Designing a minibinder against a willow A/B barrel protein

The site on this stress-response A/B barrel domain-containing protein from Salix poses a mixed chemical problem. A strand edge offers backbone hydrogen bonds, while the helical surface beside it sets nonpolar side chains among charged ones. A 75-residue minibinder meets it with a strand and two helices.

Target sequence: MKGVVKHIVLAKFKEGVTKAEIEKLIKDYADLRNHIKQVKSFEWGTDVSIENLNQGFTHIFETTFATLEDRSAYVAHPDHVKFGTQLFPTLEKVIGIDFVPSPEP

Starting binder: QNNFYYFDFSGGYTEEEQARAFFDMMFGQLEDYIQMLRERGRDPEAIEAFHAEMTAALTAIKDEWLRKAREKAAQ

Predicted starting complex, target first:
Amino acid sequence: MKGVVKHIVLAKFKEGVTKAEIEKLIKDYADLRNHIKQVKSFEWGTDVSIENLNQGFTHIFETTFATLEDRSAYVAHPDHVKFGTQLFPTLEKVIGIDFVPSPEP
Amino acid sequence: QNNFYYFDFSGGYTEEEQARAFFDMMFGQLEDYIQMLRERGRDPEAIEAFHAEMTAALTAIKDEWLRKAREKAAQ
């Protein structure tokens, strides 16, 4: 089954956060799927946009779920919350936004 | 149910303020999930046990983070 709910996190890390710290956070973020059964897929990347509209965000994370219930179970899961306490203090700013891909008209 | 969040901490937020913002969001998401389970008619005893367990877990994590943040700020 393809993921039908996409959970998007855009992040800008604080200036003092090292490359090694970011790499560890990304590894731990990716590893949540081994602890939280609702995760269908996880991908991440760094911004490669050229239109100067990224608002300073540098990193993009995408987690997908089969249903809105699975997404809600994931965000409430204690392992997700515990990871969040490691991630959140490293961020200068963050956007979280979820969507369900729209069907064709 | 809208799951959109934007936080900008470049304006001189303390670590305690960041922790409180994070946990306000996390507790809100837990309550939304519990409400969803209730509306779907899931086993009420299992829901309330899960709710209590998760509330206690999040509270413990929050209290430890706030304790550390206050200690750092007092230095």

Structures and outcomes alike are computed, not measured, with each change in binding reflecting how a predictive model rates the variant's interface. Every mutation is in the binder, and each variant is built on and compared with the current lead, initially the starting binder.

Problem: Does N3V/F4Q/Y33I confer improved recognition of the target?

Solution: No, predicted recognition worsens greatly. Binder position 3 trades a backbone hydrogen bond with target D98 for contact with I95. Glutamine 4 leaves target I95 and I97 for G96 and D98, suggesting a shifted strand, and isoleucine 33 keeps target S72 but misses A73 and A76. Losing two aromatic rings may be costly, though no single mutation can be blamed.

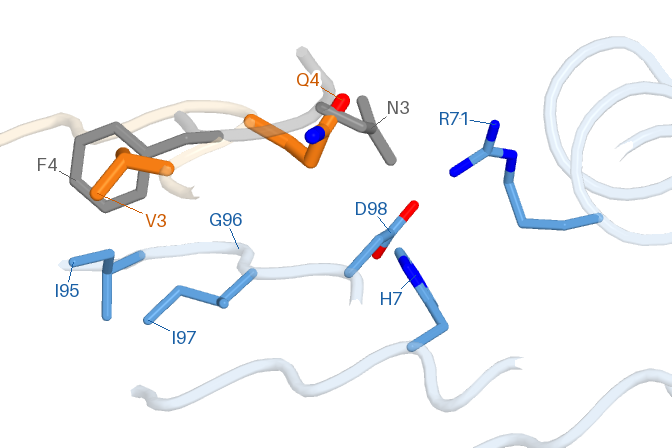
F4Q and N3V near target I95, G96, I97 and D98, with old side chains gray, new ones orange and target residues blue. Throughout, dashed lines are the polar contacts of just the one model drawn; the discussion ignores those that don't recur across predictions.

Problem: How would you characterise the impact of M26Y/Q29L on the bound state?

Solution: The modelled bound state is destabilised. Tyrosine 26 keeps methionine's contacts with target H80 and V81 and adds a hydrogen bond to H80, while leucine 29 still meets target V75. However, binder F22 loses target V81, so the added ring may crowd its neighbour.

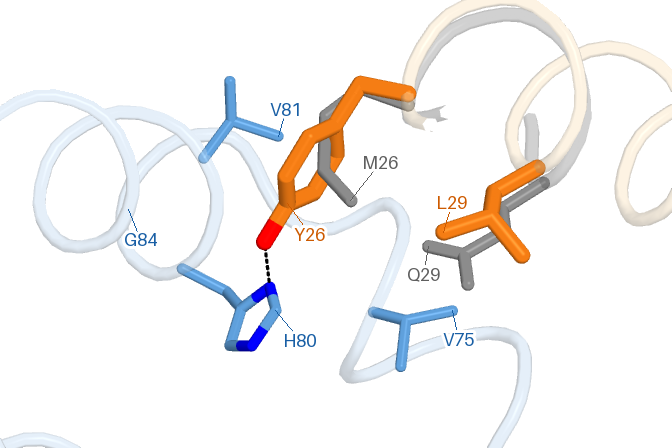
M26Y and Q29L near target V75, H80 and V81.

Problem: Does Q1S/Y6E tend to improve or spoil binding?

Solution: It tends to improve predicted binding, and this variant becomes the current lead. Binder Q1 only grazes target R71 and S72, and serine makes no lasting contact. Glutamate 6 keeps target I95 but loses F57, and binder F4 loses target I95. These losses do not explain the gain.

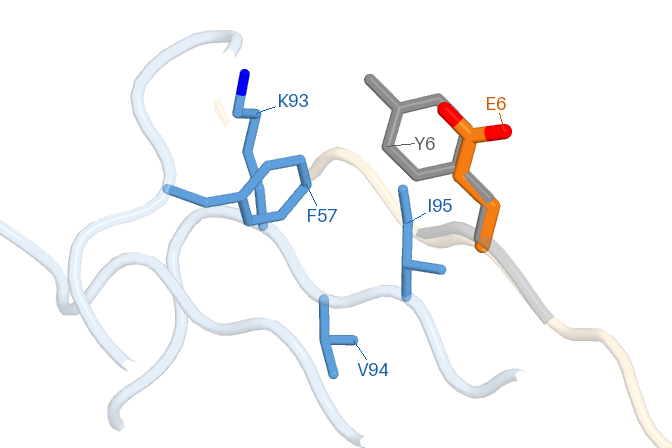
Y6E near target F57, K93 and I95.

Problem: Is binding diminished in the F9R/Q29S/Y33M variant?

Solution: Yes, predicted binding is sharply diminished. Arginine 9 gives up the ring's contact with target F88 for a hydrogen bond to the L91 backbone, and binder F7 loses its packing against target V94. Positions 29 and 33 keep their partners, which makes the charge introduced beside a nonpolar patch the likeliest culprit.

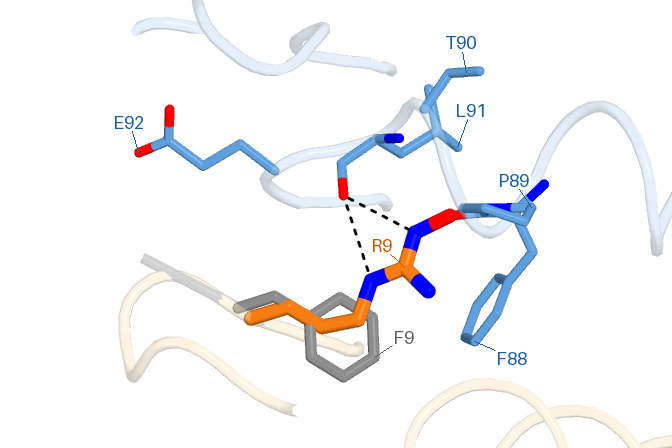
F9R near target F88, L91 and E92.

Problem: If you tried Y5R/E6Q, what outcome would you anticipate?

Solution: A decline in computed binding. Arginine 5 preserves the backbone hydrogen bond to target G96 but loses tyrosine's packing against I95 and G96, while glutamine 6 still touches target I95. A flexible, charged side chain probably covers this strand less well than a ring.

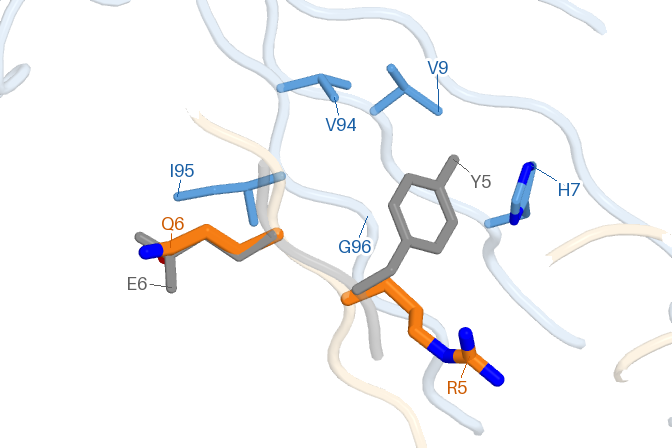
Y5R and E6Q near target V94, I95 and G96.

Problem: Does F9L/M54L/W65Y improve recognition of the target?

Solution: No; predicted recognition is essentially unaffected, and the lead stays. Leucine 9 keeps target F88 and adds L91, leucine 54 remains against target P78, and tyrosine 65 holds target T85 but no longer reaches P89. Gains and losses may cancel.

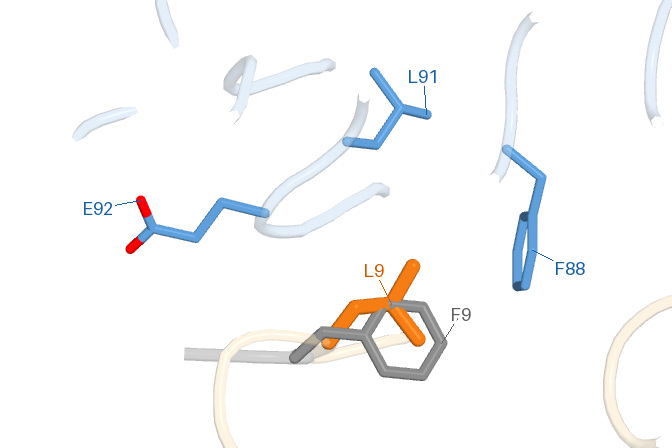
F9L near target F88, L91 and E92.

Problem: What is the impact of M54L alone on the bound state?

Solution: The modelled bound state is stabilised, and M54L joins the current lead. Position 54 still rests on target P78, now accompanied by binder A57 and L58. The shorter, branched leucine may let the second helix settle around the proline ring. This also suggests that F9L/W65Y together offset its benefit in the previous variant.

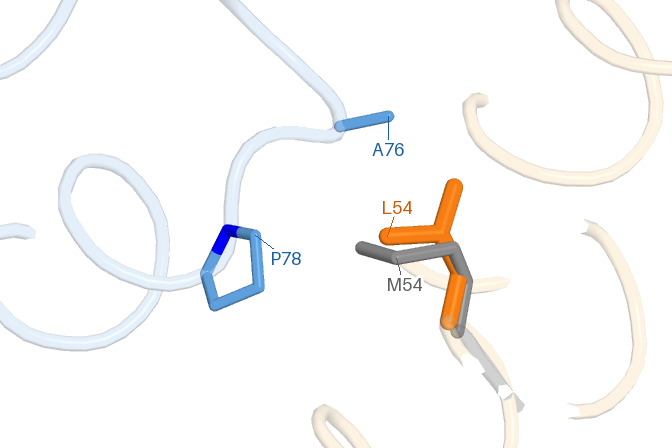
M54L near target A76 and P78.

Problem: Could you tell me whether F9V/F22I/W65S improves or spoils binding?

Solution: It is predicted to spoil it badly. Valine 9 loses target F88, isoleucine 22 keeps F88 but loses target V81 and G84, and serine 65 merely brushes target T85, where tryptophan covers both T85 and P89. Shrinking three aromatic side chains at once probably leaves much of this surface uncovered.

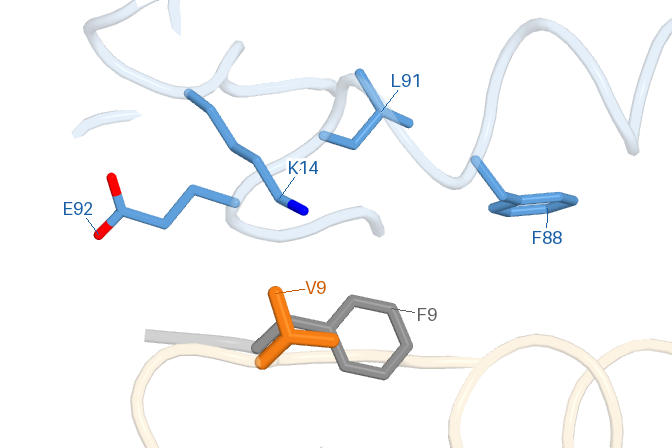
F9V near target F88, L91 and E92.

Problem: Is binding diminished in the Q18F/F22Y variant?

Solution: No, predicted binding is about level, so the lead is kept. Phenylalanine 18 exchanges a hydrogen bond to target K14 for contact with F88 and P89. Tyrosine 22 stays against target G84 and F88 and hydrogen bonds to the V81 backbone, while binder F23 loses target V81. The trade appears even.

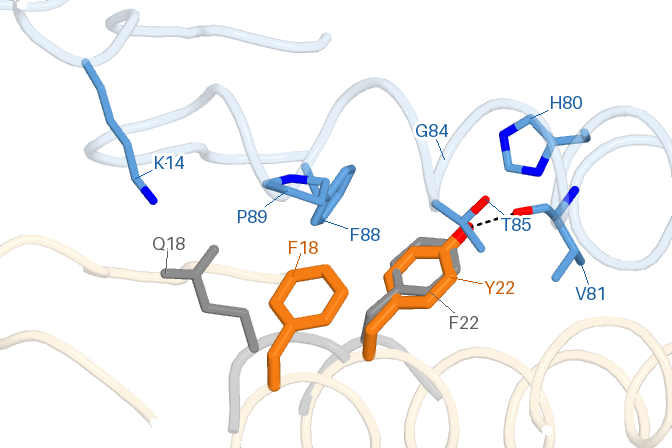
F22Y and Q18F near target K14, V81, F88 and P89.

Problem: What would you anticipate from Q29E?

Solution: Essentially no change in computed binding, and the lead stands. Glutamate lies against target V75 as glutamine does, suggesting that their shared carbon stem makes the contact and that the charge matters little.

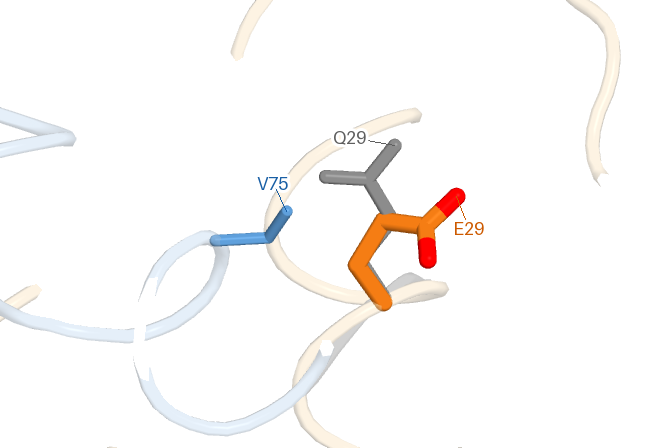
Q29E near target V75.

Problem: Does F4L/Y5F confer improved recognition?

Solution: No; modelled recognition is much the same, and neither mutation is kept. Leucine 4 retains target I97, while phenylalanine 5 keeps the backbone bond to target G96 and adds contact with V94. Apparently neither the ring at position 4 nor the hydroxyl at position 5 is essential.

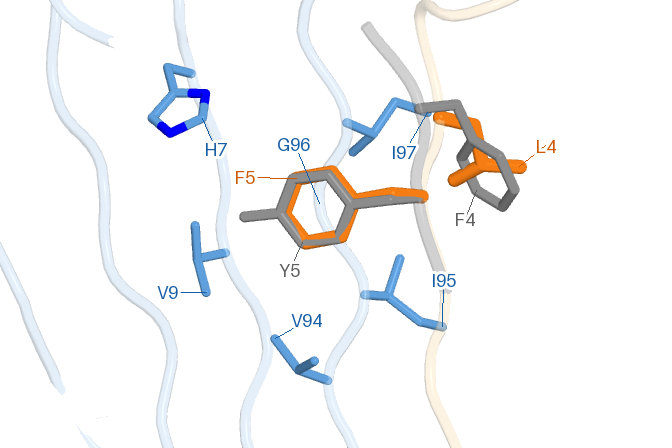
Y5F and F4L near target V94, I95, G96 and I97.

Problem: How does F4I/Q29E affect the bound state?

Solution: Its predicted stability is practically unaltered, so the lead remains. Isoleucine 4 meets target I97, and glutamate 29 meets target V75. Position 4 again seems content with a branched nonpolar side chain.

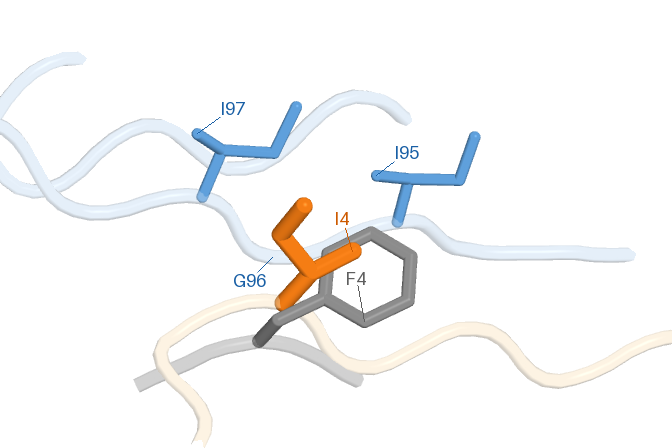
F4I near target I95, G96 and I97.

Problem: Does the L58M substitution tend to improve or spoil binding?

Solution: It seems to do neither in the prediction, and is not carried forward. Methionine 58 keeps target V81 but loses P78, and binder F22 and M26 also slip off target V81. The site seems to tolerate some rearrangement among nonpolar side chains.

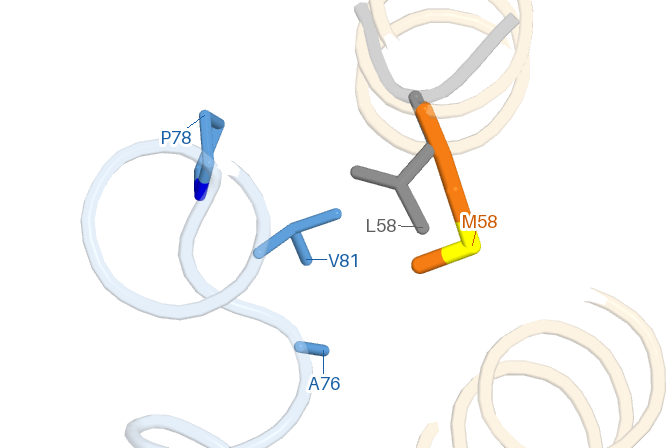
L58M near target A76, P78 and V81.

Problem: Is binding diminished in the E6P/R42Q variant?

Solution: Yes, predicted binding is diminished. Proline 6 loses target I95 and only skims V94, and binder Y5 loses its backbone hydrogen bond to target G96. Proline lacks an amide hydrogen and restricts the backbone, so it plausibly distorts the strand. Glutamine 42 also forfeits a salt bridge with target E69, so either mutation could contribute.

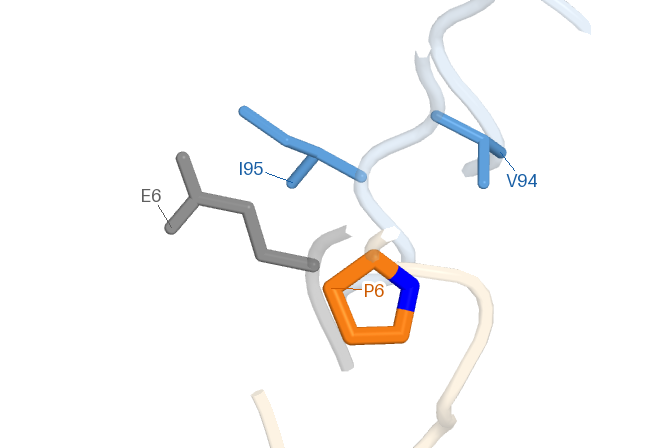
E6P near target V94 and I95.

Problem: If you tried F22M/I61M, what would you expect for binding?

Solution: A predicted decline. Methionine 22 touches target T85 and F88 but loses V81 and G84. Methionine 61 keeps only target V81, where isoleucine also reaches P78 and K82. Both remain nonpolar, so shape and rigidity probably matter at one or both positions.

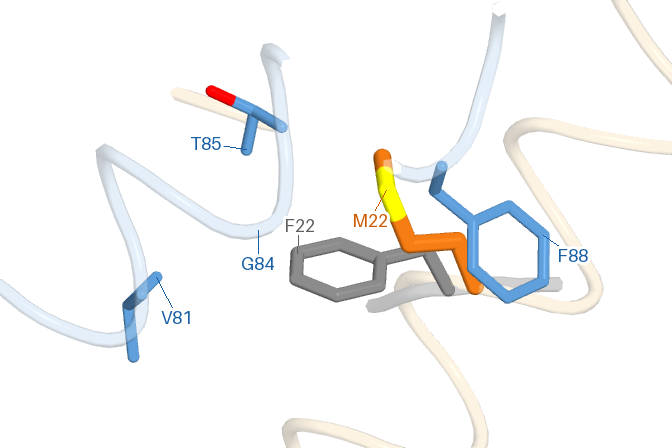
F22M near target V81, G84, T85 and F88.

Problem: Does E6Y/F23M/Q29E confer improved recognition?

Solution: Yes, predicted recognition improves, and all three mutations enter the current lead. Tyrosine 6 regains target F57, and binder F4 regains target I95. Methionine 23 keeps target V81 but loses T85, while glutamate 29 stays on target V75. Binder M26 and L30 gain target V75 and A76, respectively. Broader nonpolar contact may help, but credit is uncertain: Q29E alone is neutral, and the reverse mutation Y6E also belongs to an improved variant.

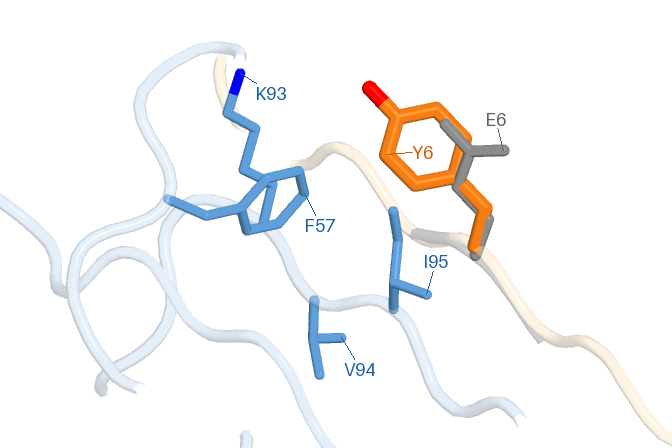
E6Y near target F57, K93 and I95.

Problem: How would you characterise the impact of Y5F on the bound state?

Solution: Its modelled stability is about the same, and the lead keeps tyrosine. Phenylalanine preserves the backbone bond to target G96 and adds packing against V94, I95 and G96. The hydroxyl again looks dispensable, and the extra contacts bring no clear gain.

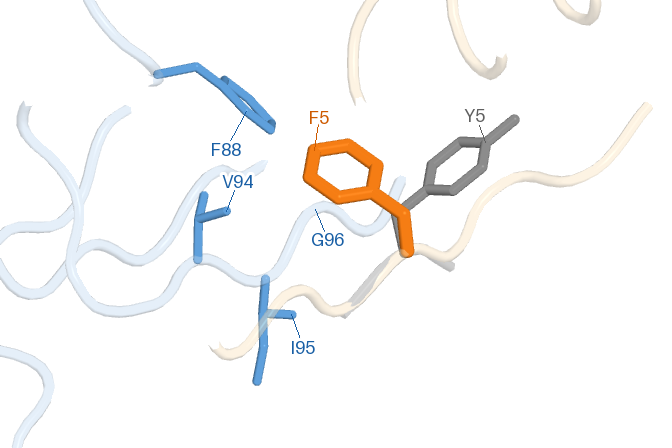
Y5F near target F88, V94, I95 and G96.

The best design overall carries Q1S/F23M/Q29E/M54L, with position 6 back at tyrosine. It is predicted to bind far better than the starting binder, and its interface is modelled with confidence.

Final binder: SNNFYYFDFSGGYTEEEQARAFMDMMFGELEDYIQMLRERGRDPEAIEAFHAELTAALTAIKDEWLRKAREKAAQ

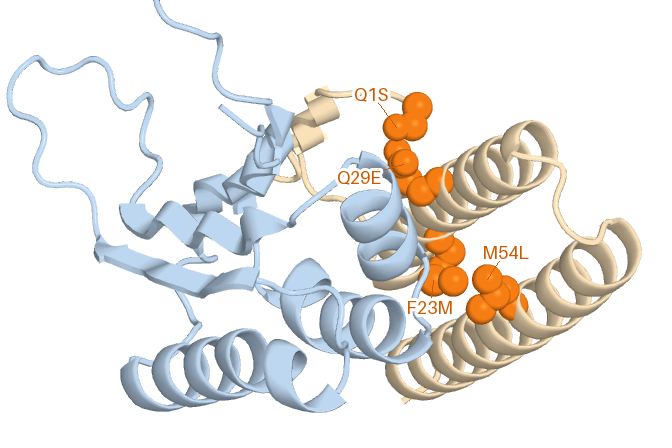
The final complex, with the target pale blue, the binder pale orange and side chains that differ from the start as orange spheres.

The predictions favor a binder strand whose backbone pairs with target D98, G96, V94 and E92 through positions 3, 5, 7 and 9. Binder position 4 accepts phenylalanine, leucine or isoleucine against target I97, and position 5 accepts tyrosine or phenylalanine. Tyrosine 6 reaches target F57, although glutamate is also compatible there.

Over the target's V81 to P89 stretch, they favor large nonpolar side chains: phenylalanine or possibly leucine at binder position 9, and aromatic rings at 22 and 65. Around target P78, they favor leucine at binder position 54, the only individually isolated gain, supported by L58 and I61. The best design also holds target V81 with binder M23 and M26 and target S72, A73 and A76 with binder Y33, while position 29 takes glutamine or glutamate equally well.

The changes to avoid, each seen only in combination, are proline in the strand, glutamine at position 4, arginine at 5 or 9, tyrosine at 26, and stripping the rings from 22, 33 or 65. A new hydrogen bond is no assurance of better predicted binding when it comes at the expense of nonpolar fit.